Scientist: The target is a bacterial phytanoyl-CoA dioxygenase family protein: MSQPEWFNKPPQTEHPTPPHQDNFYFNLTPPNVASIWLALDPVDEENGCLRYSPGSHHKGIRPHNRTSVLGFSQGIADYGPQDQANEVAVHLQPGDAVVHHGEVIHRADPNRSSQRHRRAFAMVFEGVSCRVDEEGRQRYQESLQSQHQNMGLETSAT

The starting nanobody, numbered sequentially along its chain: EVQLVESGGGVVQPGGSLRLSCAASGSVPSNYIDAWYRQAPGKQRELVALIAPDGSTVSADSVKGRFTISRVNAKDTVYLQMNSLRPEDTALYYCYMLQIYTGSVDLYWGQGTLVTVSS

The predicted pose of the binder on its target:
């Protein structure tokens, strides 16, 4: 029930992680899903920390649309200044972990540091009663296919 | 709850080898991460090597090819084999375990074992 993933946001990485909710991609019901995010390096606002919207997991999934980078995650379509005003940046020491609910809104800064990596390890955990919401999965796949067609890409989302 | 106890540190000449051990006492779940971190005087604690629940590993670039993390699940023990030791490897080496449960995690650090590399 875990999908271990290693990643590194190296120095001078201009690509932020757009604001999103993990279960938009997982399509699990009930949404008893959590992610563990383990910091391997010191993490702060200079090198690409996470930002969370506290309590946002109580309000269901907001609409997402494509980012400017095809093949990258989709982001919350109507994320604006009020959302940004309510964010909490999370600073971590090496070995600290964050556990977040699969429907909490979060994003990550770019790594603007000159020499500091931001390496992390993540895993996804599902409740034993979780199942795939087939209608939600179909809606996501249809949205992804429309995105490819609008960009003139081949439609092979199978 | 677990307690982590490191052993195997000591004084060794450059080019030598040491094997660090970390024994976990207590209840260890089926999903957990083991790691070794180190801290030299005046420096920040840094990752040396990590082993994930699926057995995959990552190591710091400075130790790649010289240090190997391994785990013996039947003994609840993690090892760090350190070869071709250099003076810059001198540090206090900490065992780390992240225990993973549905919806939560528990973090544990050992007390550290000192490794000194000097002629």
């Amino acid at each position: 029930m875990s999908q271990p993933e290693w990643f590194n946001k190296p120095p001078q990485t201009e690509h932020p992680t757009p604001p999103h909710q993990d279960n938009f991609y997982f399509n699990l019901t009930p949404p008893n899903v959590a992610s563990i995010w383990l910091a391997l390096d010191p993490v702060d606002e200079e090198n690409g920390c996470l930002r969370y919207s506290p309590g946002s997991h109580h309000k269901g999934i907001r609409p997402h649309n494509r980012t400017s980078v095809l093949g990258f995650s989709q982001g919350i379509a109507d994320y604006g200044p009020q959302d940004q005003a309510n964010e909490v940046a999370v600073h971590l020491q090496p070995g600290d972990a964050v556990v977040h609910h699969g429907e909490v809104i979060h994003r990550a800064d770019p790594n603007r540091s000159s020499q500091r990596h931001r390496r992390a390890f993540a895993m996804v955990f599902e409740g034993v009663s979780c199942r795939v919401d087939e209608e939600g999965r179909q809606r996501y796949q249809e949205s992804l296919q429309s995105q490819h067609q609008n960009m003139g890409l081949e439609t092979s989302a199978t | 709850e677990v307690q982590l106890v490191e052993s195997g540190g000591g004084v060794v000449q450059p080019g030598g080898s040491l094997r660090l051990s970390c024994a976990a006492s207590g209840s260890v779940p089926s999903n957990y991460i083991d790691a070794w971190y180190r801290q030299a005087p005046g420096k920040q604690r840094e990752l040396v090597a990590l082993i994930a629940p699926d057995g995959s590993t990552v190591s710091a670039d400075s130790v790649k090819g010289r240090f190997t993390i391994s785990r013996v699940n039947a003994k609840d023990t993690v090892y760090l084999q350190m070869n071709s030791l250099r003076p810059e490897d001198t540090a206090l080496y900490y065992c780390y375990m992240l225990q993973i449960y549905t919806g939560s995690v528990d973090l544990y650090w050992g007390q550290g074992t000192l490794v000194t590399v000097s002629s």

Colleague: All structures and binding outcomes here are computed predictions, not measurements.

Scientist: True or false: mutating the nanobody's alanine 52 to leucine, tyrosine 96 to alanine and valine 105 to proline would favor binding.

Colleague: False; predicted binding falls sharply, with no reliable pose. Originally, Ala52 touches target Phe121, Tyr96 hydrogen-bonds to target Gly95's backbone, and Val105 meets target Ile36 and Val99. Any of these mutations could be responsible.

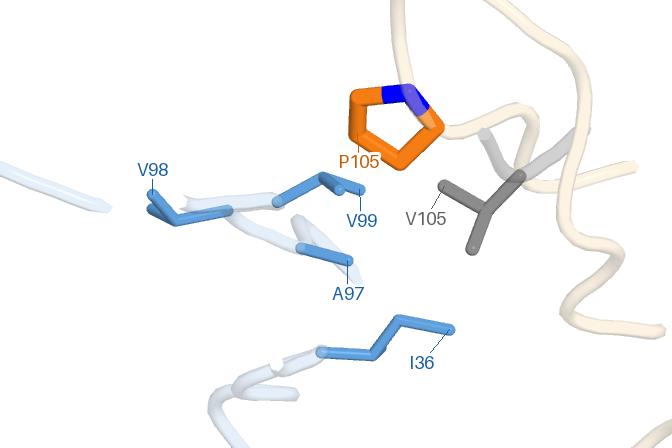
Valine 105 to proline, overlaid on the earlier pose near target Ile36 and Val99, with old side chains gray, new orange and target blue. These views use one predicted model apiece and draw its polar contacts as dashes; a bond that most other predictions lack is treated as absent in the text.

Scientist: Tell me whether leucine 50 to proline, valine 58 to methionine and leucine 107 to proline affect binding.

Colleague: They seem to: predicted binding improves greatly, making this the working design. In CDR2, both positions keep touching target Trp6, and Pro50 adds target Leu40. Framework Tyr37 gains a hydrogen bond to that leucine's backbone, while Pro107 only grazes the target. The binder may sit more snugly, though no mutation earns sole credit.

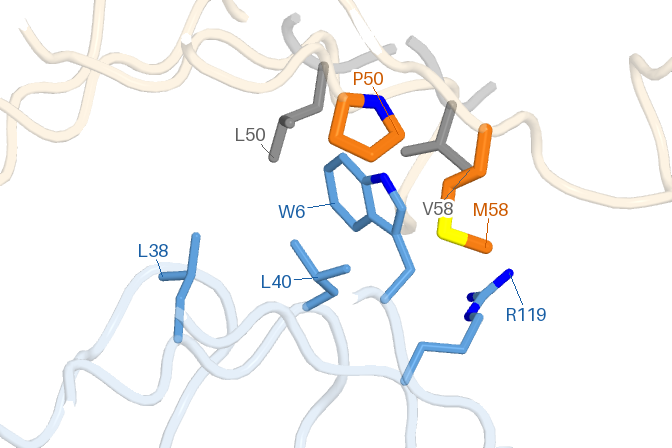
Leucine 50 to proline and valine 58 to methionine, near target Trp6 and Leu40.

Scientist: Does binding survive isoleucine 100 to tyrosine intact?

Colleague: No, it weakens greatly in the prediction, leaving no dependable pose. In CDR3, Ile100 rests against target Ile36 and Phe125. That greasy patch may not accommodate a larger ring with a polar tip.

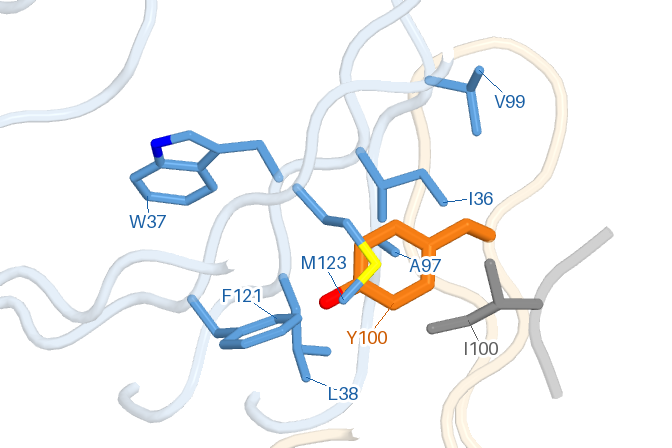
Isoleucine 100 to tyrosine, overlaid on the earlier pose near target Ile36 and Met123.

Scientist: Is binding better after proline 50 to leucine, methionine 58 to glycine and glycine 103 to leucine, or not?

Colleague: Not. It's predicted to be far worse. Leu50 trades target Leu40 for Phe121, and binder Tyr37 loses its hydrogen bond. Gly58, lacking a side chain, scarcely reaches target Trp6, and Leu103 adds little. Poorer CDR2 packing is a plausible cause.

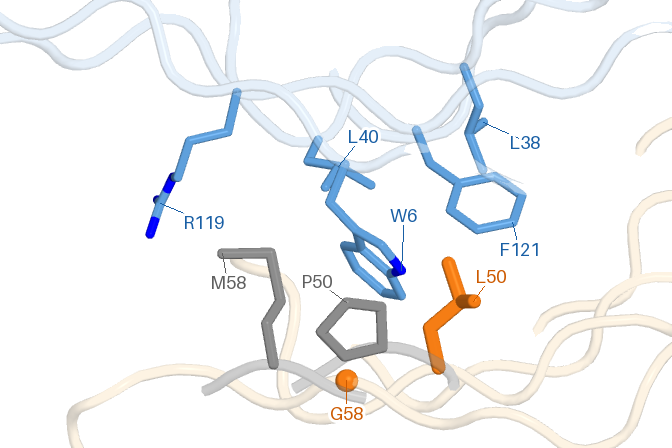
Proline 50 to leucine and methionine 58 to glycine, near target Trp6, Leu40 and Phe121.

Scientist: Is binding lost with tyrosine 32 to arginine, methionine 58 to phenylalanine and glycine 103 to arginine?

Colleague: No, predicted binding is preserved, and the working design stays. Phe58 keeps target Trp6 and adds Leu40 and Arg119, suggesting room for a large hydrophobic group. Positions 32 and 103 make little or no contact either way.

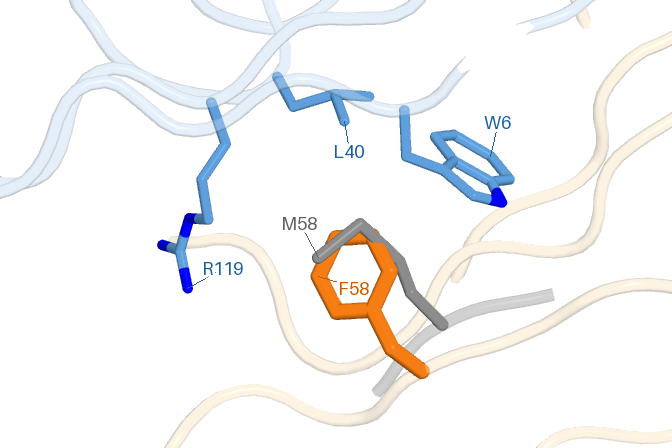
Methionine 58 to phenylalanine, near target Trp6, Leu40 and Arg119.

Scientist: Can you tell me whether the candidate with proline 50 to isoleucine, isoleucine 51 to tyrosine and glycine 103 to serine improves or worsens binding?

Colleague: It worsens predicted binding. Tyr51 and Ser103 hardly engage the target. Like leucine, Ile50 misses target Leu40, and binder Tyr37's hydrogen bond disappears again, as does Ser56's to target Trp6. Proline's compact ring may allow a closer approach.

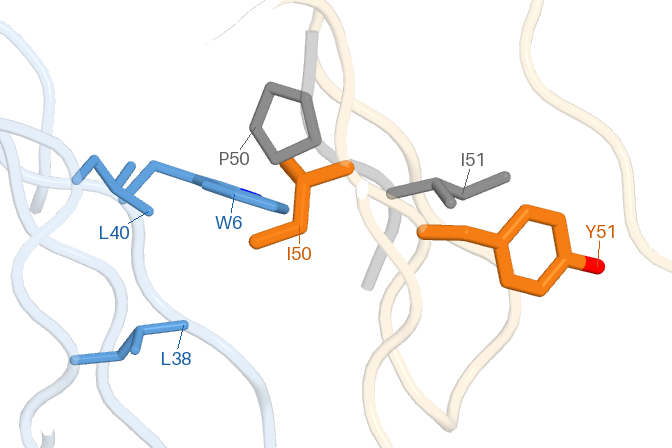
Proline 50 to isoleucine and isoleucine 51 to tyrosine, near target Trp6 and Leu40.

Scientist: True or false: relative to the working design, leucine 98 to isoleucine would favor binding.

Colleague: False; it's expected to disfavor binding, despite added contacts elsewhere. Leu98 touches target Leu38 and Ala97, whereas Ile98 keeps only Leu38. Branching nearer the backbone probably fits these strand residues less well.

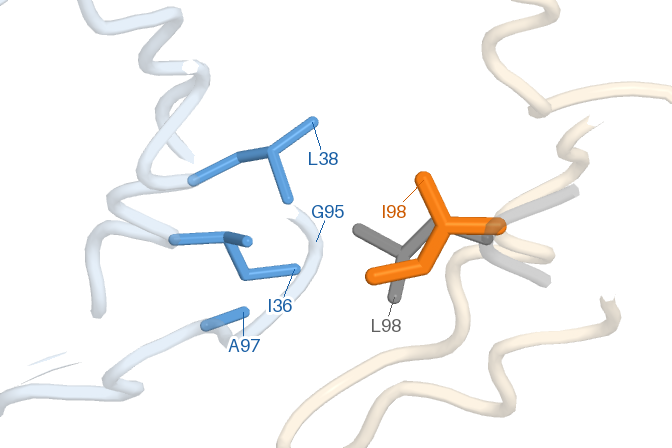
Leucine 98 to isoleucine, near target Leu38 and Ala97.

Scientist: Tell me whether isoleucine 33 to leucine, alanine 52 to isoleucine and glycine 103 to arginine affect binding.

Colleague: They seem to: modelled binding weakens greatly. In CDR1, Leu33 retains target Trp6, Leu38 and Phe121. Ile52 adds target Pro4, Arg103 has no lasting contact, and binder Asn31 loses target Met1. These contacts don't explain such a drop.

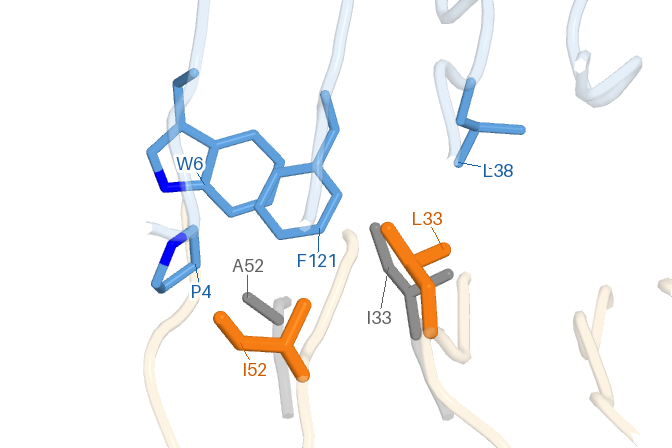
Isoleucine 33 to leucine and alanine 52 to isoleucine, near target Pro4, Trp6, Leu38 and Phe121.

Scientist: Does binding survive isoleucine 51 to tyrosine, alanine 52 to valine and serine 56 to phenylalanine intact?

Colleague: No, it's predicted to weaken considerably. Position 51 stays marginal, Val52 loses target Phe121, and Phe56 replaces serine's hydrogen bond to target Trp6 with nonpolar contact. Binder Ile33 also loses target Leu38. Extra bulk may displace the loop.

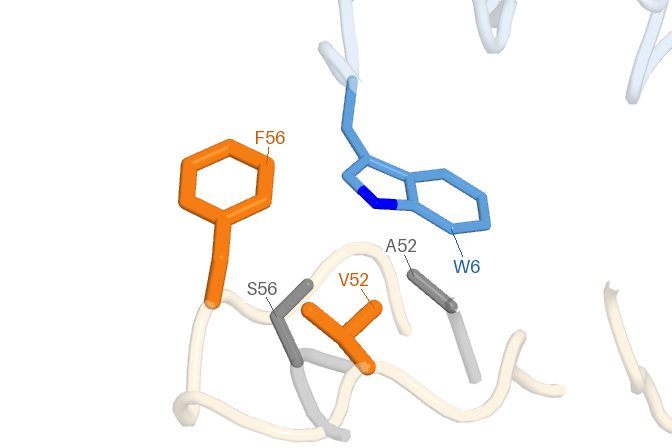
Alanine 52 to valine and serine 56 to phenylalanine beside target Trp6, with the old binder overlaid on the new pose.

Scientist: Is binding better after proline 107 to threonine, or not?

Colleague: Not. The prediction is worse. Both residues merely brush target Gly95, so contacts don't explain it. Proline may help by stiffening CDR3.

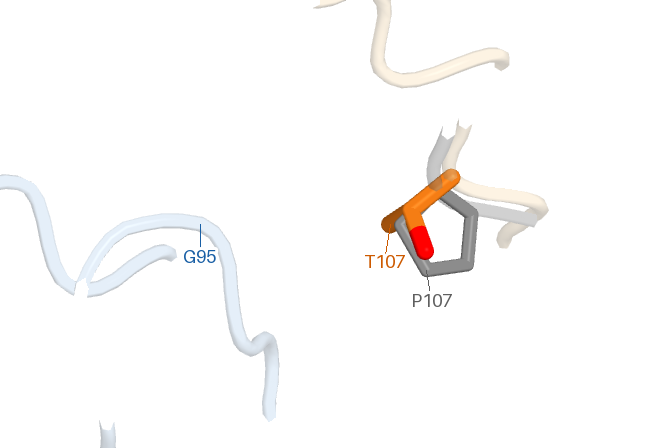
Proline 107 to threonine, near target Gly95.

Scientist: Is binding lost with proline 53 to histidine, tyrosine 96 to lysine and tyrosine 101 to histidine?

Colleague: Yes, predicted binding declines steeply, and the pose becomes uncertain. Pro53 normally meets target Phe121, Tyr96 lies against target Leu38 and Gly95, and Tyr101 skims target Phe125. More polar replacements may suit these surfaces poorly.

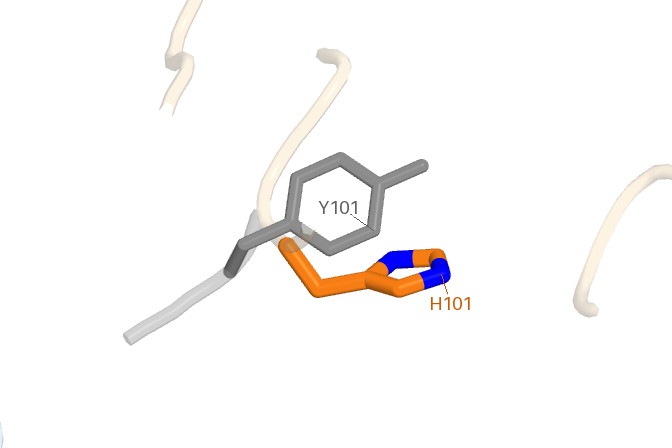
Tyrosine 101 to histidine, overlaid on the earlier pose, with no target residue close enough to draw.

Scientist: Can you tell me whether alanine 52 to glutamine improves or worsens binding?

Colleague: It worsens predicted binding severely, with no trustworthy pose. Ala52 nestles against target Trp6 and Phe121. Leucine, isoleucine and valine also appear in much poorer candidates, so size is a likelier problem than polarity alone.

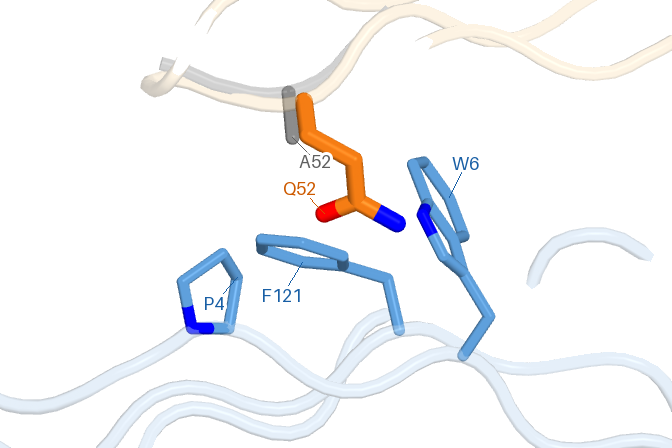
Alanine 52 to glutamine, overlaid on the earlier pose near target Trp6 and Phe121.

Scientist: True or false: serine 56 to aspartate, tyrosine 96 to phenylalanine and leucine 98 to methionine would favor binding.

Colleague: False; the prediction is weaker binding. Asp56 still hydrogen-bonds to target Trp6. Phe96 keeps its packing but lacks the hydroxyl to bond with target Gly95, and Met98 loses target Ala97. Either loss could matter.

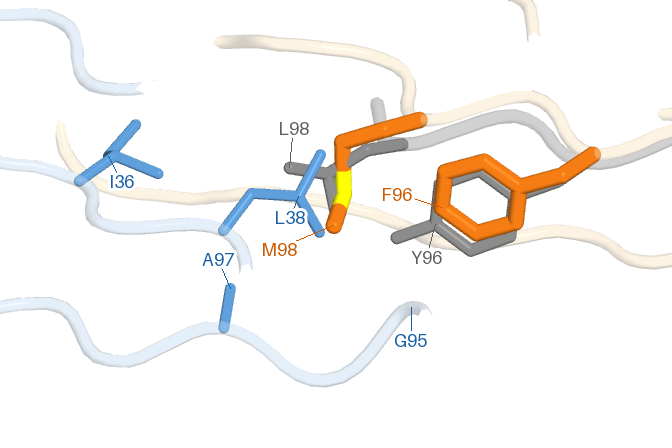
Tyrosine 96 to phenylalanine and leucine 98 to methionine, near target Leu38, Gly95 and Ala97.

Scientist: Tell me whether isoleucine 51 to phenylalanine, proline 53 to glycine and tyrosine 96 to aspartate affect binding.

Colleague: They seem to: computed binding weakens drastically, without a credible pose. Ile51 contributes little contact, but glycine removes the ring that meets target Phe121, and aspartate puts charge where Tyr96 meets target Leu38. Their effects can't be separated.

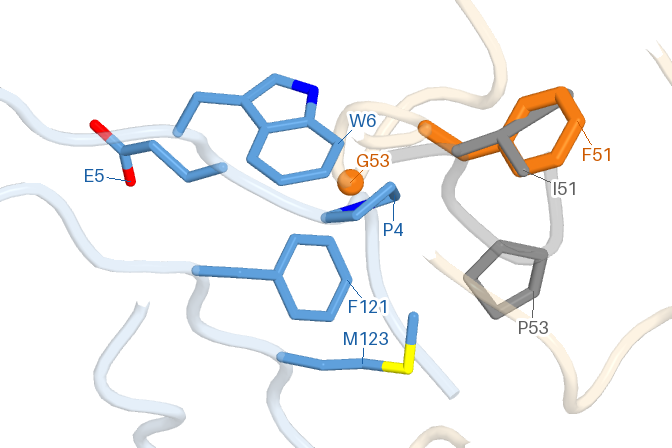
Proline 53 to glycine and isoleucine 51 to phenylalanine, overlaid on the earlier pose near target Trp6 and Phe121.

Scientist: Does binding survive tyrosine 96 to methionine intact?

Colleague: No, predicted binding drops sharply and no convincing pose emerges. Methionine is hydrophobic but offers neither a ring against target Leu38 nor a hydroxyl for target Gly95. Among the replacements, only phenylalanine retains a pose, suggesting the ring matters.

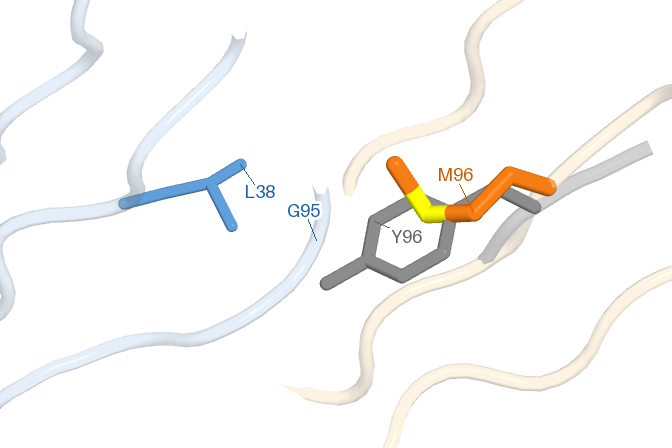
Tyrosine 96 to methionine, near target Leu38 and Gly95.

Scientist: Is binding better after aspartate 54 to lysine, or not?

Colleague: Better, yes, as predicted, and this becomes the working design. Asp54 touches target Pro4, whereas Lys54 only grazes target Gln3, and binder Ala52 loses target Phe121. Contacts don't explain the gain. Perhaps positive charge suits the surroundings, which include target Glu5.

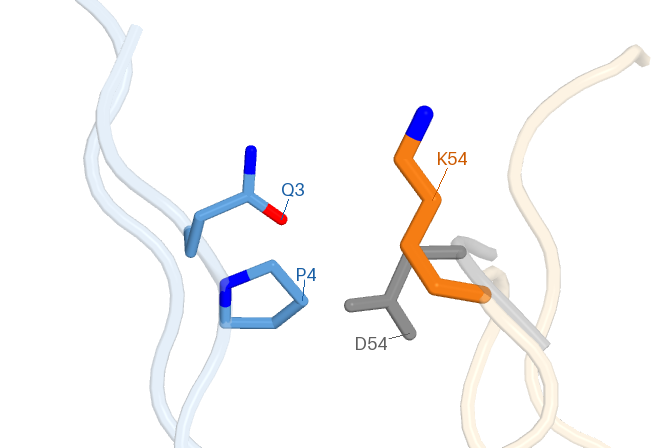
Aspartate 54 to lysine, near target Gln3 and Pro4.

Scientist: Which design is best overall?

Colleague: This one, carrying Pro50, Lys54, Met58 and Pro107. Its predicted binding far exceeds the starting design's, with moderate confidence in the interface: EVQLVESGGGVVQPGGSLRLSCAASGSVPSNYIDAWYRQAPGKQRELVAPIAPKGSTMSADSVKGRFTISRVNAKDTVYLQMNSLRPEDTALYYCYMLQIYTGSVDPYWGQGTLVTVSS

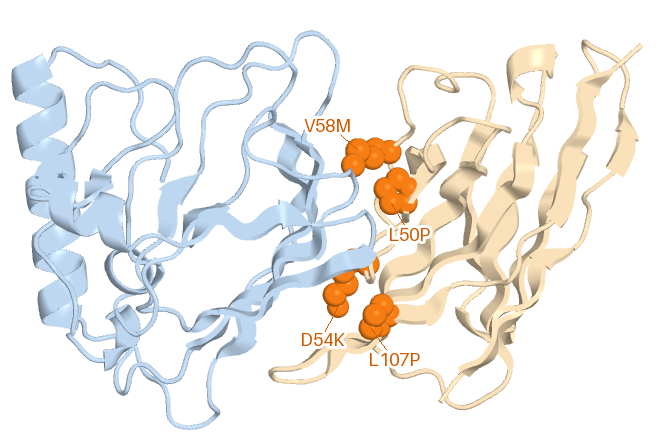
The final complex, with target pale blue, binder pale orange and mutated side chains as orange spheres.

Scientist: What does this target want from a binder?

Colleague: The predictions favor closely fitted hydrophobic side chains, supported by hydrogen bonds. Around target Trp6, that means binder Pro50, a small Ala52, a hydrogen-bonding Ser56, and methionine or phenylalanine at 58. Binder Ile33 and Pro53 cover target Phe121, while Leu98, Ile100 and Val105 meet the target's greasy strands. Binder Tyr37 and Tyr96 hold the target's backbone at Leu40 and Gly95. At the binder's edges, Lys54 and Pro107 are preferred. The predictions argue against enlarging Ala52, replacing Tyr96, putting tyrosine at 100, or assuming that isoleucine can stand in for Leu98.